# Mutating a nanobody against a PEGA domain-containing protein

The target was a PEGA domain-containing protein from Bacteroidia, possibly just one domain of it.

Target sequence: MKKLIFFFFAIISFTACGPHLYNTMSAGKDNASFIVVVTNGQSYADVSVIVDGESFPVEKVYKLKRIRKAHPISITPGKHDIKVVSGVNTLIEENIFIGLQETKKIVLQ

Starting nanobody: QVQLVESGGGLVQVGGSLRLSCVVSGSPSTIRNVGWYRQAPGKRREMVADIYTSNGKYYAGSVKGRFTISRDNAKKTSYLQMNNVKPEDTGVYYCRLLSRGTYWGQGTQVTVSS

Folding the sequences together gives this model.
């Protein structure tokens, strides 16, 4: 049961248009793309996003309806190996492609 | 090759102020997306502040209102002004540059004495 839940998280990736605040503030010619982690269900503690082996702790995982409060993790455009962990548990593990200035929304359940 | 060097760390009393600098070399023209992170003993590295190309700024909740991030593109330098420092601000402070890749400095130690 838990394994199926983790795999379903990995499939849900919403498109390009990031939170209003981040689009406005990151406008420009940066070689940057963004990851935002939110939850649509339970609360999560001790969350980190691992991007190509580099860990980025998430201060707070906000509910999806409050996504504008979430601080995005800035990464380069292109292919990345993404892993989201909570403590010792791996919640999501996938390869992604992210376009220039695109925001990938990761929704934990 | 892009290199980042932090400076300005040291000992500071509770309630005091300190200004950190991050000098970027090897960048072709301007510095853009720069972040400051910190790592306290026994804790994970955490984001403190970001500055974007648009000059927009973001602060972690724990430092909002006390710290100010800025950038001087002519000097290829980012600054972190730390005011009203608290014991929990103790740690190694790193700057991060997002450019063609991700680059980190070596870090500068900040110790807040009570």

Every structure, and every verdict on whether a mutation strengthened, weakened or preserved binding, was computed rather than measured.

## 1. Position 50

The first variant put tyrosine in place of the binder's Asp50, a CDR2 residue that lay against target His71 and hydrogen-bonded to it. Scoring placed its predicted binding below that of the template, meaning the best design so far, so the mutation was dropped. No reliable pose emerged, but the bulky ring may have crowded a spot suited to a short hydrogen-bond acceptor.

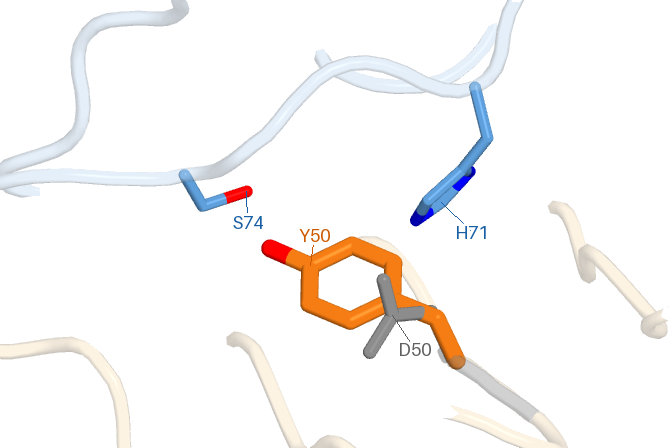
Tyrosine (orange) in place of Asp50 (gray), overlaid on the template's pose, with target His71 and Ser74 (blue). Here and below, any dashes link polar atoms that lie close in one sampled model; the text follows the consensus of the predictions, so the two can differ.

## 2. Position 58

Next came asparagine in place of Tyr58, another CDR2 residue resting on target His71. With this mutation, the modelled binder plausibly bound worse, and the template stood. The variant could not be placed with confidence; a small amide probably could not replace the ring's broad contact.

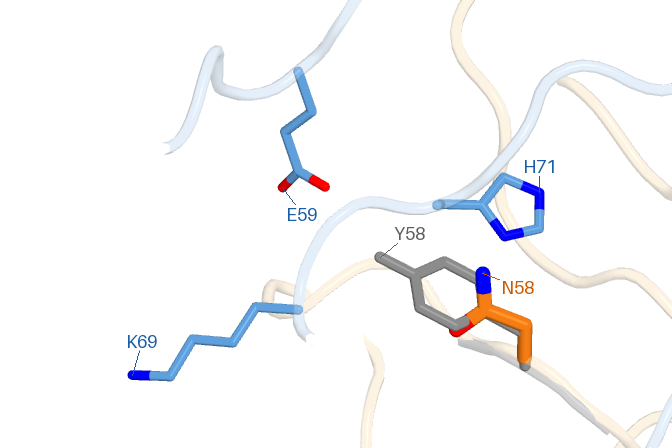
Asparagine in place of Tyr58, overlaid on the template's pose, with target Glu59, Lys69 and His71.

## 3. Position 54

Aspartate was tried in place of Ser54, which hydrogen-bonded from CDR2 to the backbone of target Met25. Binding rose, according to the model, and this variant became the template.

Asp54 lay against target Ser26. Binder Arg32 gained contacts with target Asn31 and Pro77, while binder Leu98 and Ser99 let go of target Ala32 and Asn31, respectively. The benefit may have come from this wider rearrangement.

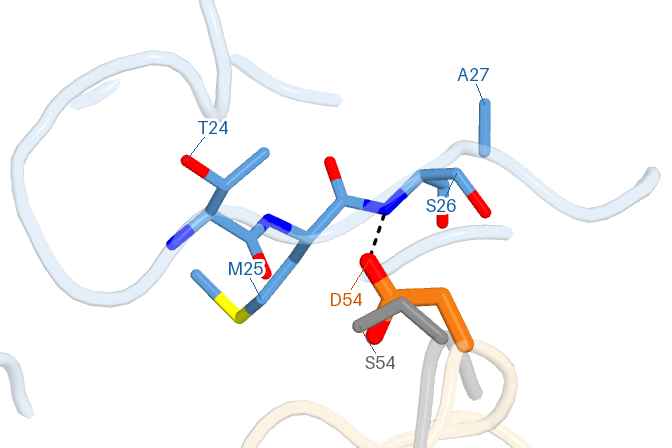
Aspartate in place of Ser54, with target Thr24, Met25, Ser26 and Ala27.

## 4. Positions 28 and 33

Two CDR1 mutations came together: valine in place of Pro28, which had no lasting target contact, and leucine in place of Asn33, which hydrogen-bonded to target Ser74. Predicted binding ranked above the template's, and both were carried forward.

Val28 also lacked a stable contact, while Leu33 leaned on target Ser74. Binder Tyr52 gained a hydrogen bond to that serine as Arg96 lost one, and binder Thr102 met target Glu54. Better packing may have helped, but neither mutation could be credited alone.

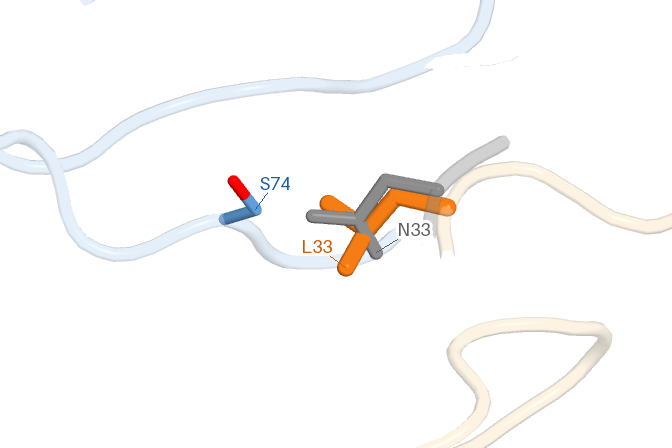
Leucine in place of Asn33, with target Ser74.

## 5. Position 98

This variant had aspartate in place of Leu98, a CDR3 residue nestled against target Ser74, Ile75 and Thr76. So altered, the modelled binder plausibly bound far worse, and leucine stayed. No dependable pose was found. Pressing a charge against this partly nonpolar patch probably cost it water without supplying a partner.

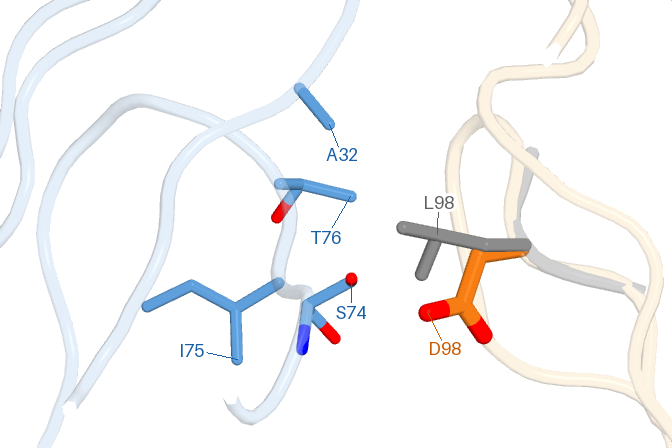
Aspartate in place of Leu98, overlaid on the template's pose, with target Ala32, Ser74, Ile75 and Thr76.

## 6. Position 99

Asparagine was tried in place of Ser99, a CDR3 residue that only grazed target Thr76. Predicted binding rose, making this the template.

The pose shifted, and the backbone of Asn99 hydrogen-bonded to target Asn31. The binder's Leu33 backbone bonded to target Asp30 and its Asp50 re-engaged target His71, although its Arg32 left target Asn31 and Pro77. The new side chain probably acted indirectly, by reseating the binder.

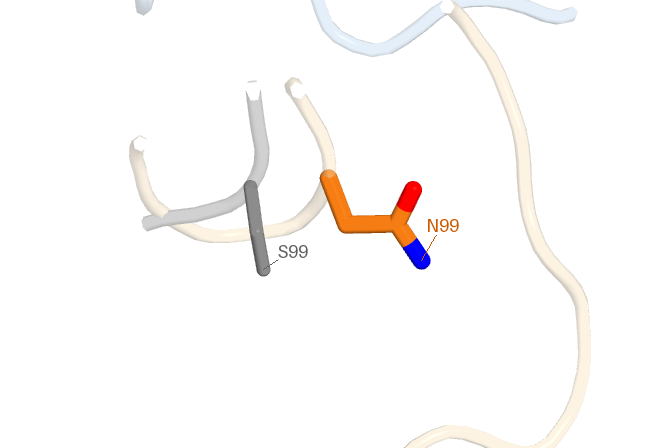
Asparagine in place of Ser99, with no target residue near enough to draw.

## 7. Position 58

Asparagine in place of Tyr58 returned on the updated template, where the ring still rested on target His71. Scoring put predicted binding far below the template's, and tyrosine was retained. The pose was again uncertain. A loss in both backgrounds suggested that the ring was an important support.

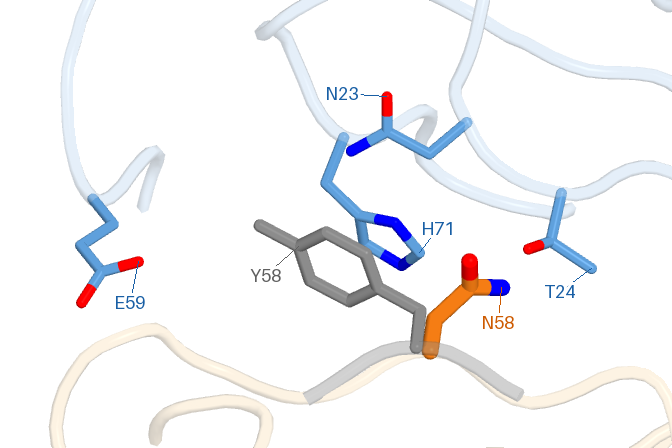
Asparagine in place of Tyr58, overlaid on the template's pose, with target Asn23, Thr24, Glu59 and His71.

## 8. Positions 50 and 52

Tyrosine in place of Asp50 was paired with asparagine in place of Tyr52. These CDR2 residues had, respectively, hydrogen-bonded to target His71 and pressed against target Ser26. With both mutations, the modelled binder plausibly bound far worse, and neither was kept. No trustworthy pose emerged. Tyr50 had already been unfavorable alone, but the share owed to Asn52 was unknown.

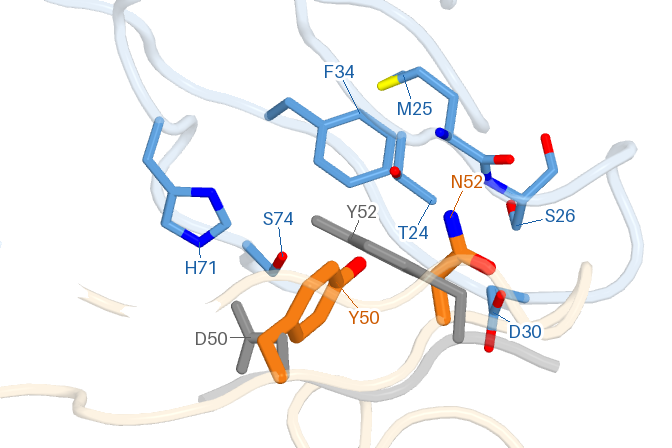
Tyrosine in place of Asp50 and asparagine in place of Tyr52, overlaid on the template's pose, with target residues including Ser26 and His71.

## 9. Position 33

Aspartate was tried in place of Leu33, whose backbone hydrogen-bonded to target Asp30. Binding dropped sharply in the model, and the template stood.

Asp33 touched target Lys29, and salt bridges joined binder Arg32 to target Asp30 and binder Asp50 to target Lys29. However, binder Thr53 lost its packing on target Lys29 and its backbone bond to target Asp30. The new bridges apparently could not offset that disruption and the loss of a nonpolar side chain.

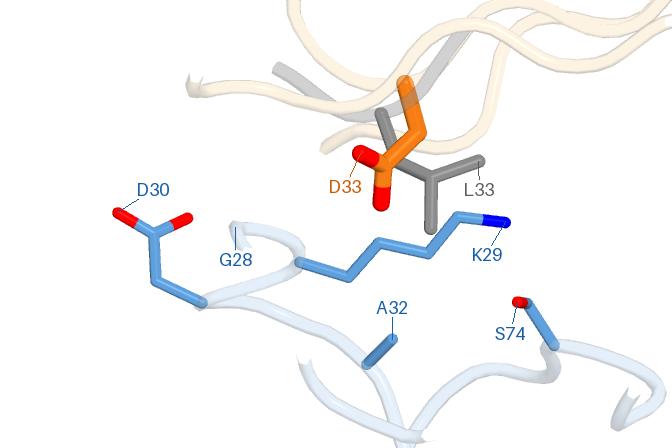
Aspartate in place of Leu33, with target residues including Lys29, Asp30 and Ser74.

## 10. Position 99

This variant put glutamine in place of Asn99, whose backbone bonded to target Asn31. Predicted binding came out about level with the template's, so asparagine stayed. Gln99 kept the bond, and the backbone of binder Ser62 gained one to target Glu59. A main-chain contact could presumably tolerate a slightly longer amide.

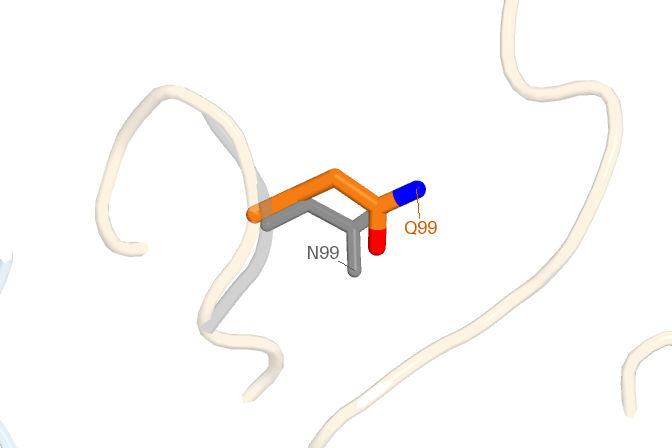
Glutamine in place of Asn99, with no target residue near enough to draw.

## 11. Position 33

Phenylalanine went in place of Leu33, again the residue linked through its backbone to target Asp30. With the ring present, the modelled binder plausibly bound far worse, and the mutation was discarded. Phe33 lay on target Ser74 without the backbone bond, and binder Leu98 lost target Thr76. Hydrophobicity alone seemed insufficient, as the ring was probably too bulky.

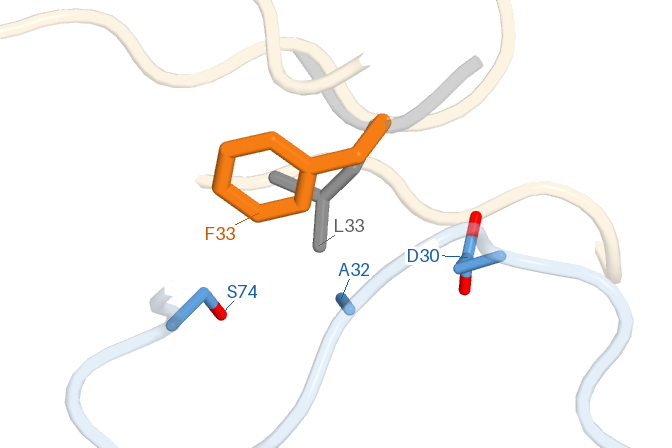
Phenylalanine in place of Leu33, with target Asp30, Ala32 and Ser74.

## 12. Position 98

Isoleucine was tried in place of Leu98, which now touched target Ala32, Ser74, Ile75 and Thr76. Predicted binding held roughly steady, leaving the template unchanged. Ile98 kept all those contacts except Thr76, while binder Leu33 traded its bond to target Asp30 for contact with target Phe34. The patch appeared to accept either branched hydrocarbon.

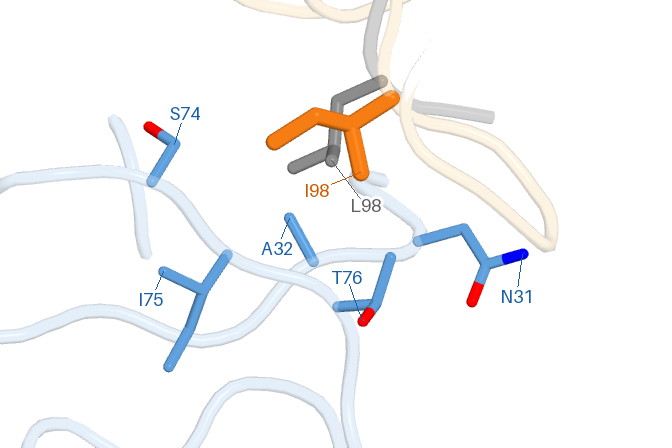
Isoleucine in place of Leu98, with target residues including Ala32, Ser74, Ile75 and Thr76.

## 13. Position 53

Next came glutamine in place of Thr53, a CDR2 residue that lay against target Lys29 and bonded to target Asp30 through both backbone and side chain. Scoring placed predicted binding below the template's, so threonine stayed. Gln53 instead touched target Gly28 and hydrogen-bonded to its backbone, probably a poor exchange for threonine's close hold.

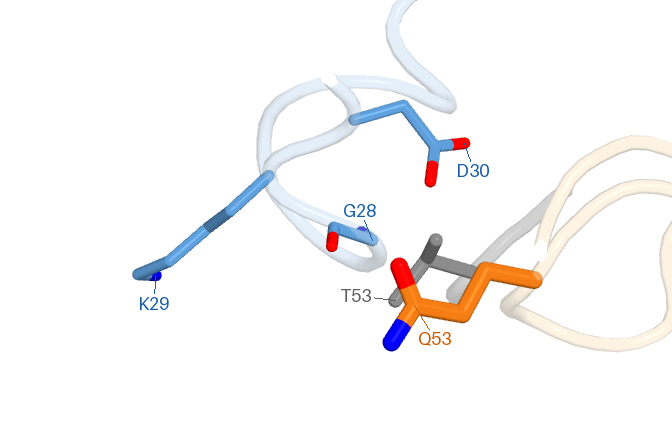
Glutamine in place of Thr53, with target Gly28, Lys29 and Asp30.

## 14. Positions 52 and 101

This variant combined glutamine in place of Tyr52, which rested on target Ser26, with lysine in place of Gly101, a CDR3 residue skimming target Thr76. The modelled binder plausibly bound worse, and both were dropped.

Gln52 and Lys101 merely brushed target Asp30 and Thr76, respectively. Binder Tyr58 gained a bond to target Glu59, but binder Asp50 and Thr53 lost packing contacts. Removing the ring may have loosened CDR2, though lysine's effect was not isolated.

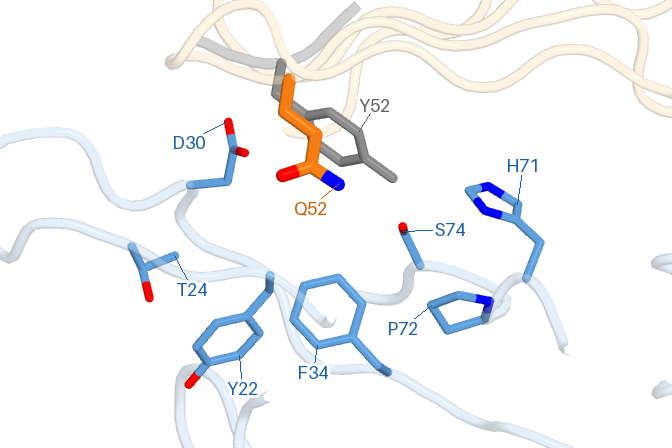
Glutamine in place of Tyr52, with target residues including Asp30, Phe34 and His71.

## 15. Positions 52 and 58

Lysine in place of Tyr52 was tried with serine in place of Tyr58; the rings had touched target Ser26 and His71, respectively. Predicted binding fell steeply, and the template stood.

Lys52 reached target Phe34, but Ser58 hardly met target His71. Binder Asp50 lost that histidine altogether, and binder Thr53 left target Lys29. Together, the mutations probably stripped away much of CDR2's support.

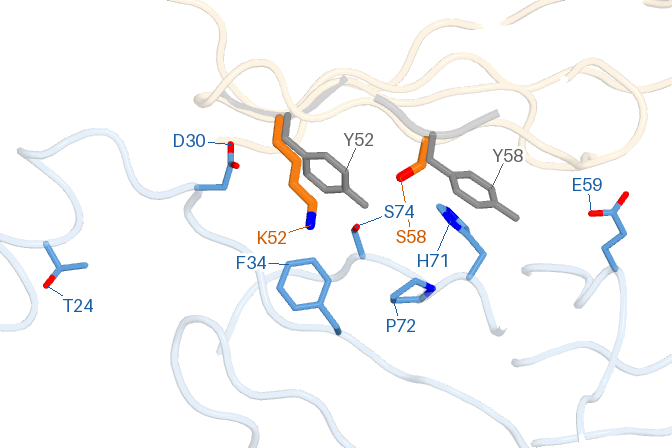
Lysine in place of Tyr52 and serine in place of Tyr58, with target residues including Phe34, Glu59 and His71.

## 16. Position 33

This variant put tyrosine in place of Leu33, the backbone partner of target Asp30. Computed binding ranked far below the template's, so leucine remained. Tyr33 touched target Ala32 and hydrogen-bonded to target Gln101, but binder Thr53 lost its hold on target Lys29 and Asp30. As with phenylalanine, a large ring seemed to displace neighboring contacts.

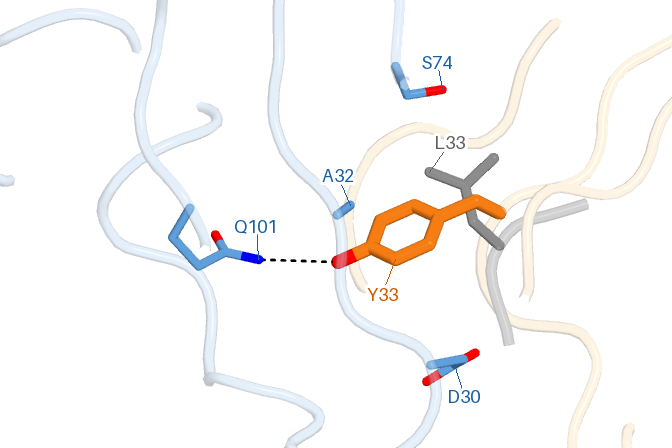
Tyrosine in place of Leu33, with target Asp30, Ala32, Ser74 and Gln101.

## 17. Position 102

Serine went in place of Thr102, a CDR3 residue in faint contact with target Glu54 and Thr76. With serine there, the modelled binder plausibly bound better, and it became the template.

Ser102 hydrogen-bonded to target Glu54, which also gained a salt bridge from binder Arg96. Binder Arg44 settled against target Asp46 and binder Tyr58 bonded to target Glu59, although binder Leu98 lost target Thr76. Shedding a methyl group may have freed the hydroxyl to face the carboxylate.

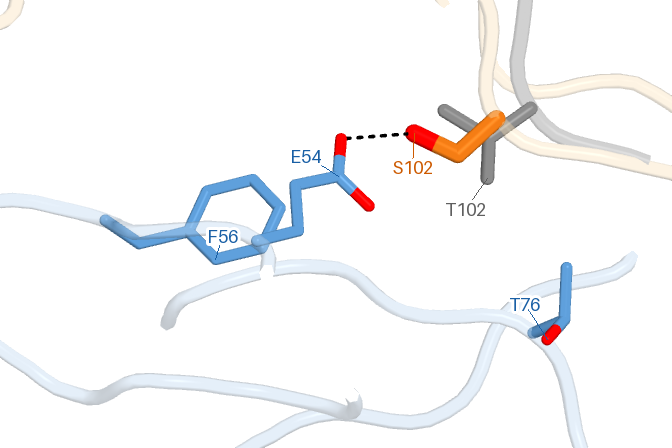
Serine in place of Thr102, with target Glu54, Phe56 and Thr76.

## 18. Positions 96 and 102

Serine in place of Arg96 was tried with asparagine in place of Ser102. Both old CDR3 residues engaged target Glu54, and the arginine also lay on target Phe56 and bonded to the backbone of target Ser74. Binding plunged, according to the model, and neither mutation was kept. No reliable pose remained. Losing arginine's charge and reach was a likely cause, though Asn102 may have contributed.

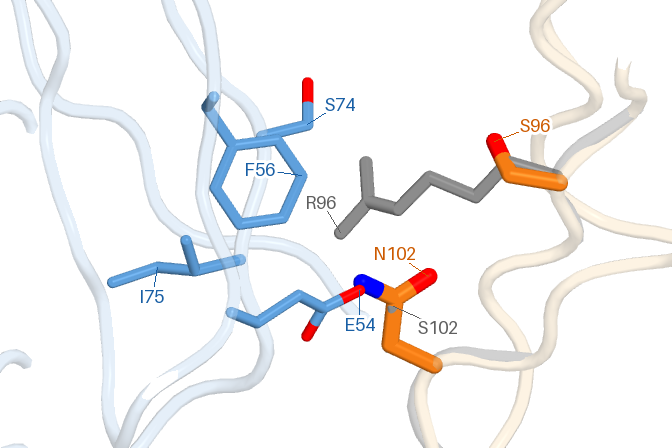
Serine in place of Arg96 and asparagine in place of Ser102, overlaid on the template's pose, with target Glu54, Phe56, Ser74 and Ile75.

## 19. Position 54

This variant had isoleucine in place of Asp54, which touched target Ser26. Scoring put predicted binding below the template's, and aspartate stayed. Ile54 spread across target Met25, Ser26, Ala27 and Lys29, but binder Tyr58 lost its bond to target Glu59 and binder Arg96 its bridge to target Glu54. Broader local packing apparently did not repay those polar losses.

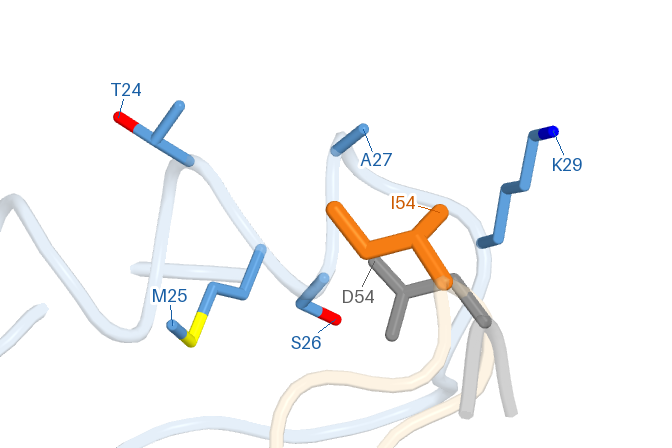
Isoleucine in place of Asp54, with target residues including Met25, Ser26, Ala27 and Lys29.

## The resulting design

Variant 17 was the best overall, carrying Val28, Leu33, Asp54, Asn99 and Ser102. Its predicted binding was far better than the starting nanobody's, and its interface was modelled with moderate confidence.

Final sequence: QVQLVESGGGLVQVGGSLRLSCVVSGSVSTIRLVGWYRQAPGKRREMVADIYTDNGKYYAGSVKGRFTISRDNAKKTSYLQMNNVKPEDTGVYYCRLLNRGSYWGQGTQVTVSS

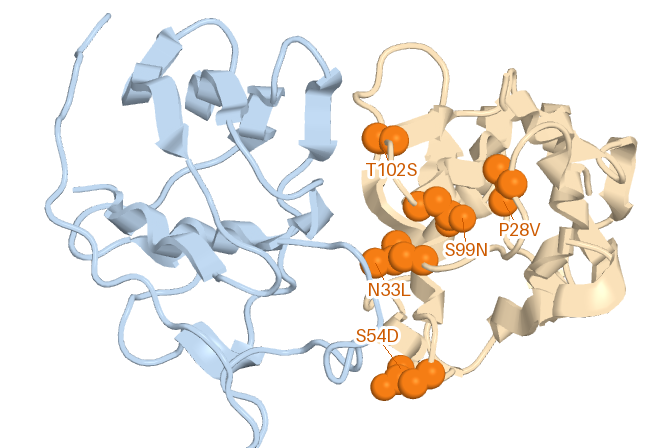
The final complex, with the target pale blue, the binder pale orange and side chains that differ from the start as orange spheres.

## What the predictions favored

In CDR3, the predictions favored leucine or isoleucine at 98 against target Ala32, Ser74 and Ile75, an amide side chain at 99, and Arg96 with the small hydroxyl of Ser102 facing target Glu54. In CDR1, the medium-sized, nonpolar Leu33 fared best beside target Asp30.

In CDR2, they favored the short acceptor Asp50 and the aromatic Tyr58 around target His71, the compact Thr53 bonded to target Asp30, and aspartate at 54. Tyr52, against target Met25 and Ser26, seemed useful but was never changed alone. The framework contributed too, with binder Arg44 bridging to target Asp46 and binder Tyr37, Met47 and Trp104 meeting target Pro57, His71 and Glu54, respectively, although none was mutated.

The predictions disfavored aspartate at binder positions 33 and 98, aromatic rings at 33 and 50, glutamine at 53, isoleucine at 54 and loss of the ring at 58. Overall, they favored side chains that fitted without dislodging their neighbors, since new contacts often failed to repay those lost elsewhere.